# Fitting a nanobody to a ParB-like nuclease domain

How do you get a grip on a surface where acidic, basic and greasy side chains sit side by side? A charge that suits one neighbour may repel the next, and any polar group we bury needs a partner to replace the water it loses. That is today's problem, and our target is a ParB-like nuclease domain-containing protein from Cytophagales.

Here is the target: MNLKAQLLELIKAEELDLLSSHKTLSLPVIERIYKKMRLNLRFGSIQVDKDIILNGHHRYLASRLANFPVDQVPGIKTAAKELIEWQNVELVEDDWDTEAKIRYLNKEDARYNDMSLEELLAKLDTIN

And here is the starting nanobody: EVQLVESGGGLVQPGGSLRLSCTASGMILEFYDMGWYRQAPGNQRELAATIFSYGRIDYADSVKGRFTISRDKNTVYLQMNSLKPEDTAVYYCHLQDEYGSRPLPDYWGQGTQVTVSS

The predicted pose of the binder on its target:
Amino acid sequence: MNLKAQLLELIKAEELDLLSSHKTLSLPVIERIYKKMRLNLRFGSIQVDKDIILNGHHRYLASRLANFPVDQVPGIKTAAKELIEWQNVELVEDDWDTEAKIRYLNKEDARYNDMSLEELLAKLDTIN
Amino acid sequence: EVQLVESGGGLVQPGGSLRLSCTASGMILEFYDMGWYRQAPGNQRELAATIFSYGRIDYADSVKGRFTISRDKNTVYLQMNSLKPEDTAVYYCHLQDEYGSRPLPDYWGQGTQVTVSS
């Protein structure tokens, strides 16, 4: 079952305890985070206001797929944030990250997790 | 180390214009989501405008059509036209990255005061 189908099943089963403030999310971004979570890389907290995600939507969905706990911290409250039920969030196939950003994030993630870029890339190749 | 420095605030009459600038040293702006938040006395800090790393731009309904966010290499801008007294606030430049594994880095500027008064 592909990643989109797994996410749709989580949404359908109502197993998501937080709500979105974004109408669309990028599946390729979620997948890259998910693979890093499967490698047990460290991830920072997501920002919430009560039960609404303010920042960290892609990390949240990836964490639920990977059964990877991510801490929650209060974010900066805003009057303009919309509450969006997950069944109304569009999971798009468009990759929101450029190749340059993907390389940048891999370098930063490797450093944060005390490995070389080469080590991280090699570990990522073992996932799938 | 990342530093965000805002400028361009000031006192302006209703209907006037201001252009805020935020300079980010030590980073590649295109890799981050950047935004302008504002906080009036007694209110919560609220989003005014965001420009995402992938190019999408979002505005709060209260400023749509009047404010324009843009960026170049090391600077993000907020062009504010048709200013109203309700726009009076401290405006903060904000930078974040939703996608990386490291702890969520909320980088905030010190804020710049915008006052719209006759």

Residues are numbered sequentially along each chain, rather than by an antibody scheme. Every structure and every change in binding you will hear about is computed, not measured.

At the outset, the nanobody's CDR1 loop meets the target helix carrying Tyr104, CDR2 reaches target Trp96 and Lys101, and the framework rests against target Ile76. CDR3 runs from target His58 toward Asp109 and Tyr112. Each round makes one mutation in the best design so far, which we call the parent.

## 1. Tyr54 to Phe

We begin in CDR2 with Tyr54 to Phe, and computed binding holds about level. Both rings lie against target Trp96, so the tyrosine hydroxyl seems to contribute little. The parent stays.

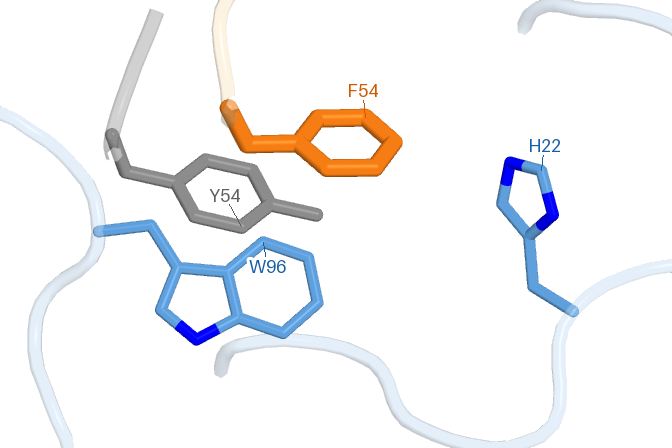
Tyr54 to Phe near target His22 and Trp96, with the old side chain gray, the new one orange and target residues blue. Here and below, any dashes link polar atoms that lie close in one sampled model; the text counts only contacts that most of the models share.

## 2. Arg102 to Trp

With Arg102 to Trp, in CDR3, computed binding goes up. The arginine has a mixed bargain: it touches target Tyr112 and forms a salt bridge with Glu108, but sits near the like charge of Arg111. Tryptophan keeps Tyr112 and adds target Arg42 and Phe43, while binder Tyr99 gains hydrogen bonds to target Lys36 and Arg59. Perhaps escaping the repulsion is worth more than the salt bridge. This becomes the parent.

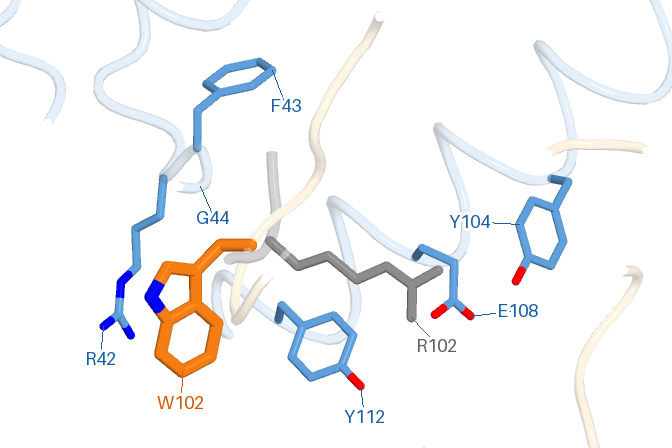
Arg102 to Trp, with target Arg42, Phe43, Glu108 and Tyr112.

## 3. Glu98 to Gln

Still in CDR3, Glu98 to Gln ranks worse. Glutamate hydrogen-bonds to target His58, whereas glutamine only brushes Asn55, Arg59 and Lys101. The loop's bonds to target Lys36 and Gly44 go too. The side chains are nearly the same shape, so this basic patch probably wants the carboxylate. We keep Glu98.

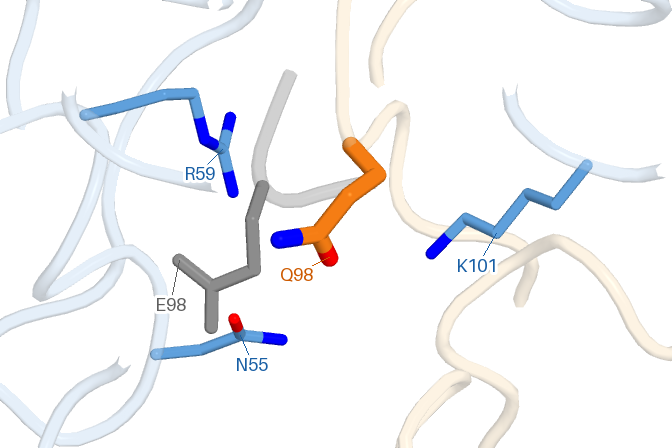
Glu98 to Gln near target Asn55, Arg59 and Lys101, with the old binder laid onto the new pose.

## 4. Ser101 to Glu

Ser101 to Glu gives a poorer predicted binder. Serine donates a hydrogen bond to target Asp109; glutamate puts a negative charge beside that same acid. Binder Tyr99 also loses its bonds to target Lys36 and Arg59. Repulsion is the likely cause, and the serine stays.

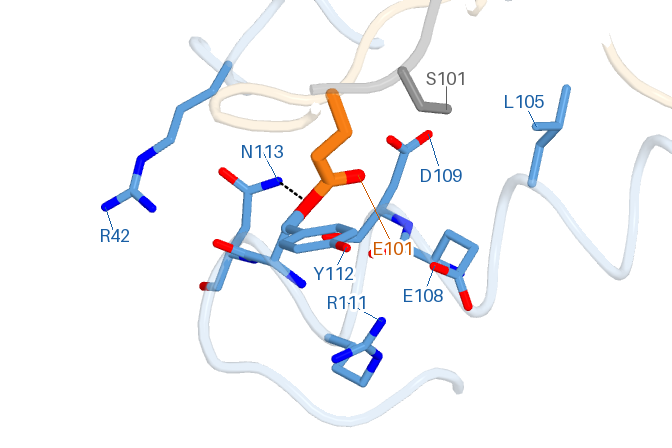
Ser101 to Glu, with target Glu108, Asp109, Arg111 and Tyr112.

## 5. Gly100 to Pro

Computed binding goes down with Gly100 to Pro. This CDR3 glycine makes a backbone-to-backbone hydrogen bond with target Gly44. Proline contacts target Phe43 and Asp109 instead, and the nanobody shifts. With its ring and no amide hydrogen, proline may be unable to reproduce that close backbone pairing. We leave the parent alone.

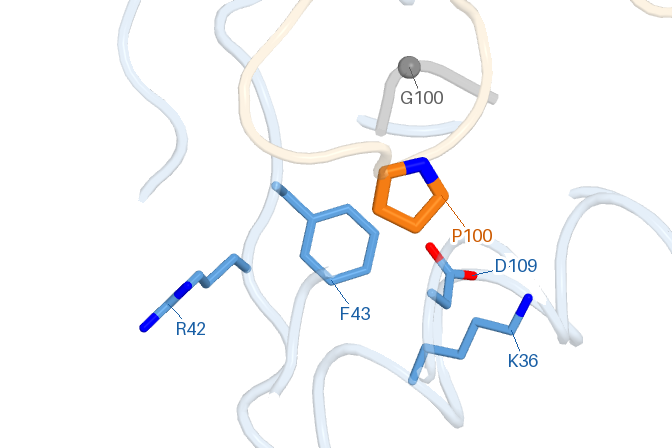
Gly100 to Pro near target Lys36, Phe43 and Asp109, with the old binder overlaid on the new pose.

## 6. Met27 to Trp

Over in CDR1, Met27 to Trp ranks about the same. Neither residue makes lasting contact with the target, so the added bulk apparently has nothing to work on. We retain methionine.

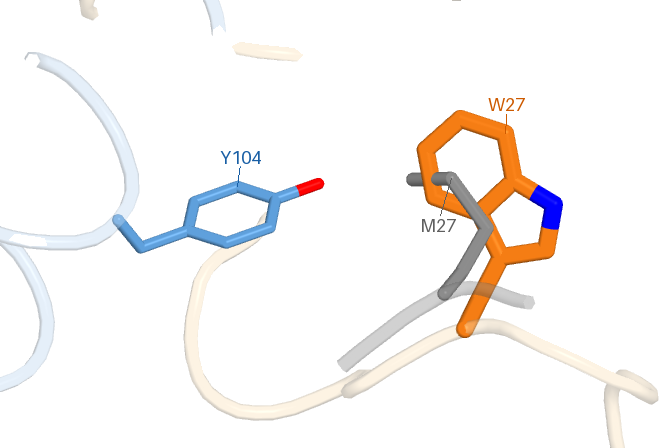
Met27 to Trp, shown with target Tyr104.

## 7. Tyr54 to Arg

Back in CDR2, Tyr54 to Arg is expected to be a stronger binder. Arginine still lies against target Trp96, where its flat, positive end could make a cation–π interaction, though the contacts alone don't establish the cause. The framework also resettles: binder Tyr37 moves from target Ile76 to Thr78, and binder Arg45 picks up Ile76 and a backbone bond to Ala79. We carry Arg54 forward alongside Trp102.

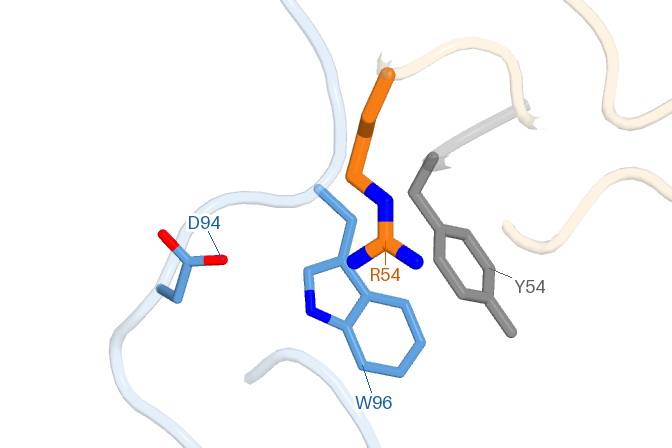
Tyr54 to Arg beside target Asp94 and Trp96.

## 8. Pro103 to Gly

Pro103 to Gly, in CDR3, ranks far worse. Proline rests against target Tyr112, which glycine hardly reaches. Binder Asp97 loses its backbone bond to target Arg59, although neighbouring Glu98 gains one. We have traded the most constrained residue for the most flexible, so a looser loop may be much of the cost. Proline stays.

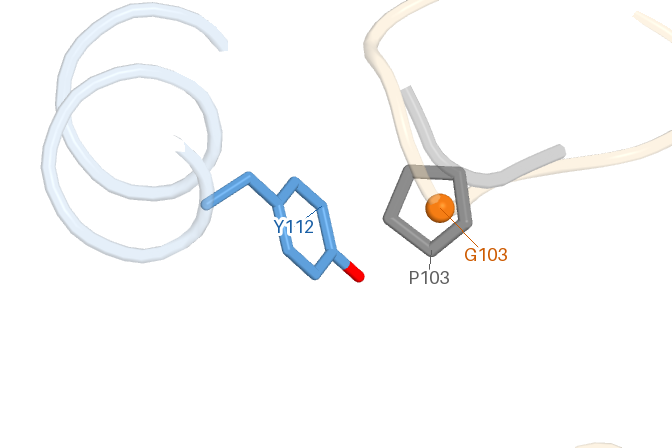
Pro103 to Gly next to target Tyr112.

## 9. Gly100 to Glu

With Gly100 to Glu, computed binding goes down sharply. The backbone bond to target Gly44 disappears and the pose changes, with glutamate now hydrogen-bonding to target His22 and His57. Binder Arg54 comes off target Trp96. Notice that new hydrogen bonds need not mean progress. Together with round 5, this suggests that the parent's fit leaves little room for a side chain here, and we keep glycine.

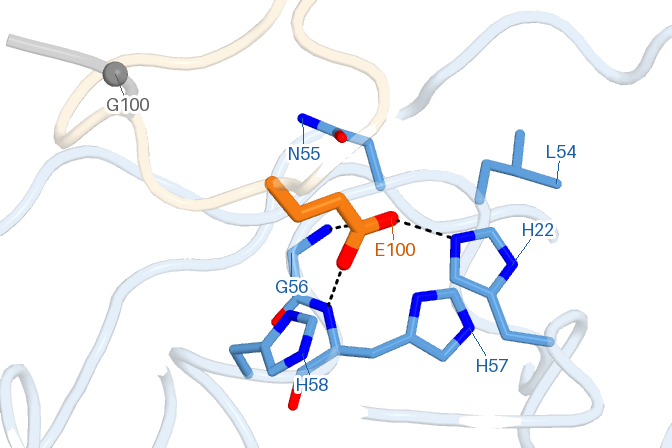
Gly100 to Glu among target His22, Asn55, Gly56 and His57, with the old binder laid onto the new pose.

## 10. Pro103 to Phe

Pro103 to Phe makes a poorer predicted binder. Phenylalanine keeps the contact with target Tyr112 and adds Glu108, and binder Arg54 even gains a salt bridge to target Asp94. But binder Tyr99 loses its backbone bond to target Arg59. Covering Tyr112 seems insufficient without proline's hold on the backbone. The parent is unchanged.

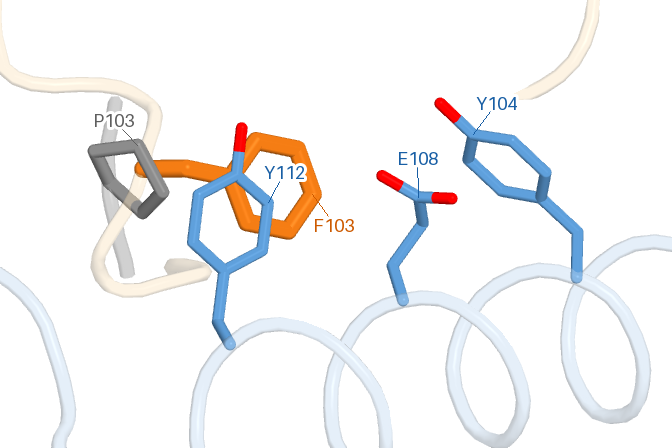
Pro103 to Phe, with target Tyr104, Glu108 and Tyr112.

## 11. Tyr99 to Leu

Tyr99 to Leu is expected to be a much weaker binder. Look at what this CDR3 tyrosine does. It nestles among target Ile33, Phe43 and Leu105, hydrogen-bonds to Lys36 and Asp109, and uses its backbone to hold Arg59. Leucine ends up against target His58 and Trp96 in a displaced pose. The pocket appears to need both a long ring and a polar tip, so we keep tyrosine.

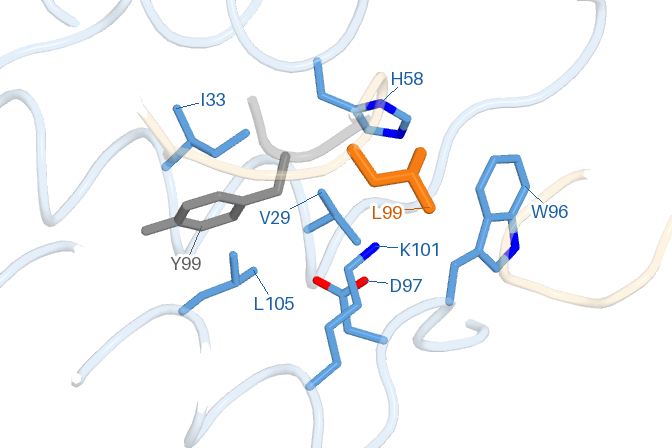
Tyr99 to Leu, with target Ile33, His58, Trp96 and Leu105.

## 12. Trp102 to Leu

Trp102 to Leu ranks better. Tryptophan leans on target Arg42, Phe43 and Tyr112, while leucine merely grazes Gly44, Glu108 and Tyr112. The pose shifts: binder Asp97 and Glu98 gain backbone bonds to target Asn55 and Arg59 respectively, and binder Arg45 lets go of the target.

Leucine's own contacts don't explain the gain. It avoids a charge near target Arg111, as tryptophan does, and its smaller size may let the loop settle. This is our new parent.

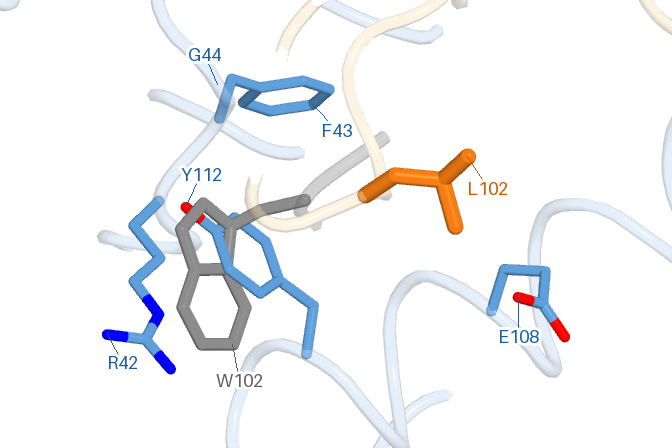
Trp102 to Leu among target Arg42, Phe43, Glu108 and Tyr112.

## 13. Ile28 to Val

In CDR1, Ile28 to Val leaves computed binding essentially where it is. Both residues touch target Tyr104, and valine adds a backbone hydrogen bond to it. The missing carbon seems to matter little, and the parent keeps isoleucine.

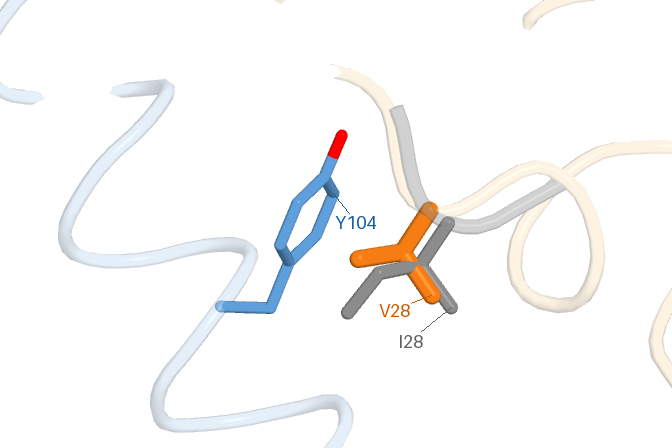
Ile28 to Val beside target Tyr104.

## 14. Pro103 to Gly

Now with Leu102 next door, Pro103 to Gly gives a far poorer predicted binder. In this parent, proline only skims target Tyr112. Yet with glycine, which lightly touches target Phe43, Gly44 and Arg59, the pose moves and binder Asp97 and Glu98 lose bonds to target Asn55, Arg59 and His58. So much disruption from so light a contact points to a role in shaping the loop. We retain proline.

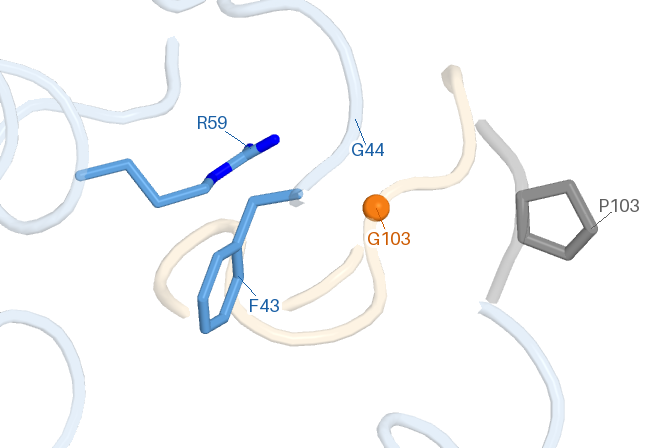
Pro103 to Gly in the Leu102 parent, with target Phe43, Gly44 and Arg59.

## 15. Pro103 to Ser

Pro103 to Ser sends computed binding down steeply. Serine leaves target Tyr112 for Phe43 and hydrogen-bonds to Gly44 and Asp109. But in the shifted pose, binder Ser53, Asp97 and Glu98 lose their bonds to target Lys101, Arg59 and His58 respectively. Again, local contacts seem a poor substitute for proline's constraint, and the parent stands.

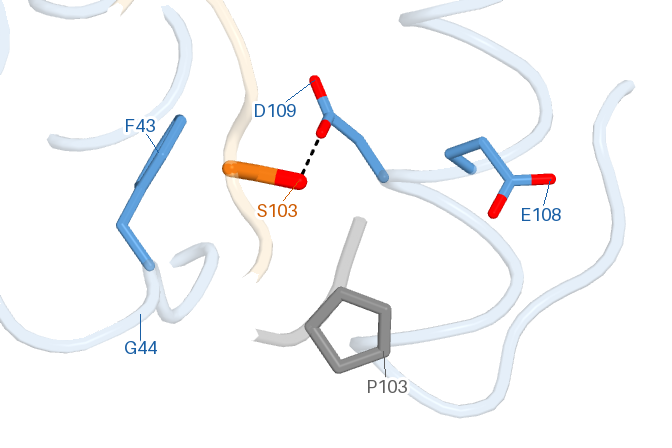
Pro103 to Ser, with target Phe43, Gly44, Glu108 and Asp109.

## What this target wants

The best design comes from round 12 and differs from the start by Tyr54 to Arg and Arg102 to Leu. It ranks far better than the starting nanobody, and its interface is predicted with confidence.

Here is its sequence: EVQLVESGGGLVQPGGSLRLSCTASGMILEFYDMGWYRQAPGNQRELAATIFSRGRIDYADSVKGRFTISRDKNTVYLQMNSLKPEDTAVYYCHLQDEYGSLPLPDYWGQGTQVTVSS

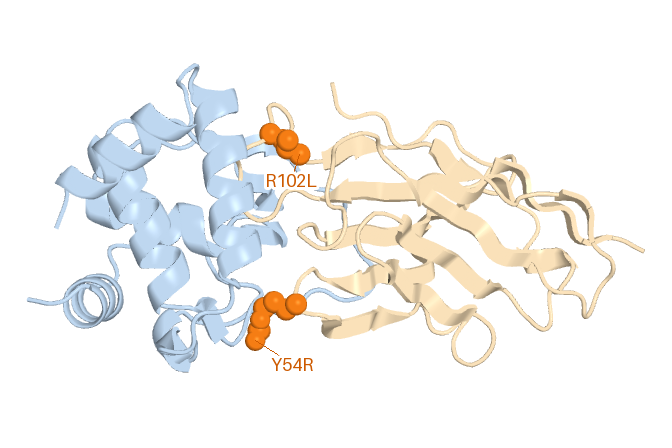
The final complex, with the target pale blue, the binder pale orange and the side chains that differ from the start as orange spheres.

So what do the predictions favor? Above all, they favor a particular CDR3: an acid at 98 for target His58, tyrosine at 99 for the pocket bounded by target Ile33, Phe43, Lys36 and Asp109, and glycine at 100 to pair with target Gly44. After that, they prefer serine to an acid at 101, a modest uncharged side chain at 102, and proline at 103, probably to hold the loop's shape.

In CDR2, they favor arginine at 54 against target Trp96, while the changes tried at CDR1 positions 27 and 28 make little difference. Binder Phe31 and Tyr32 against target Tyr104, and binder Tyr37 and Trp108 against target Ile76, also support the modelled interface, but remain untested.

The predictions advise against putting a negative charge beside target Asp109, adding a side chain at binder position 100, or giving up the tyrosine at 99 or the proline at 103. On this surface, extra contacts seem to be worth little if they cost the loop its fit.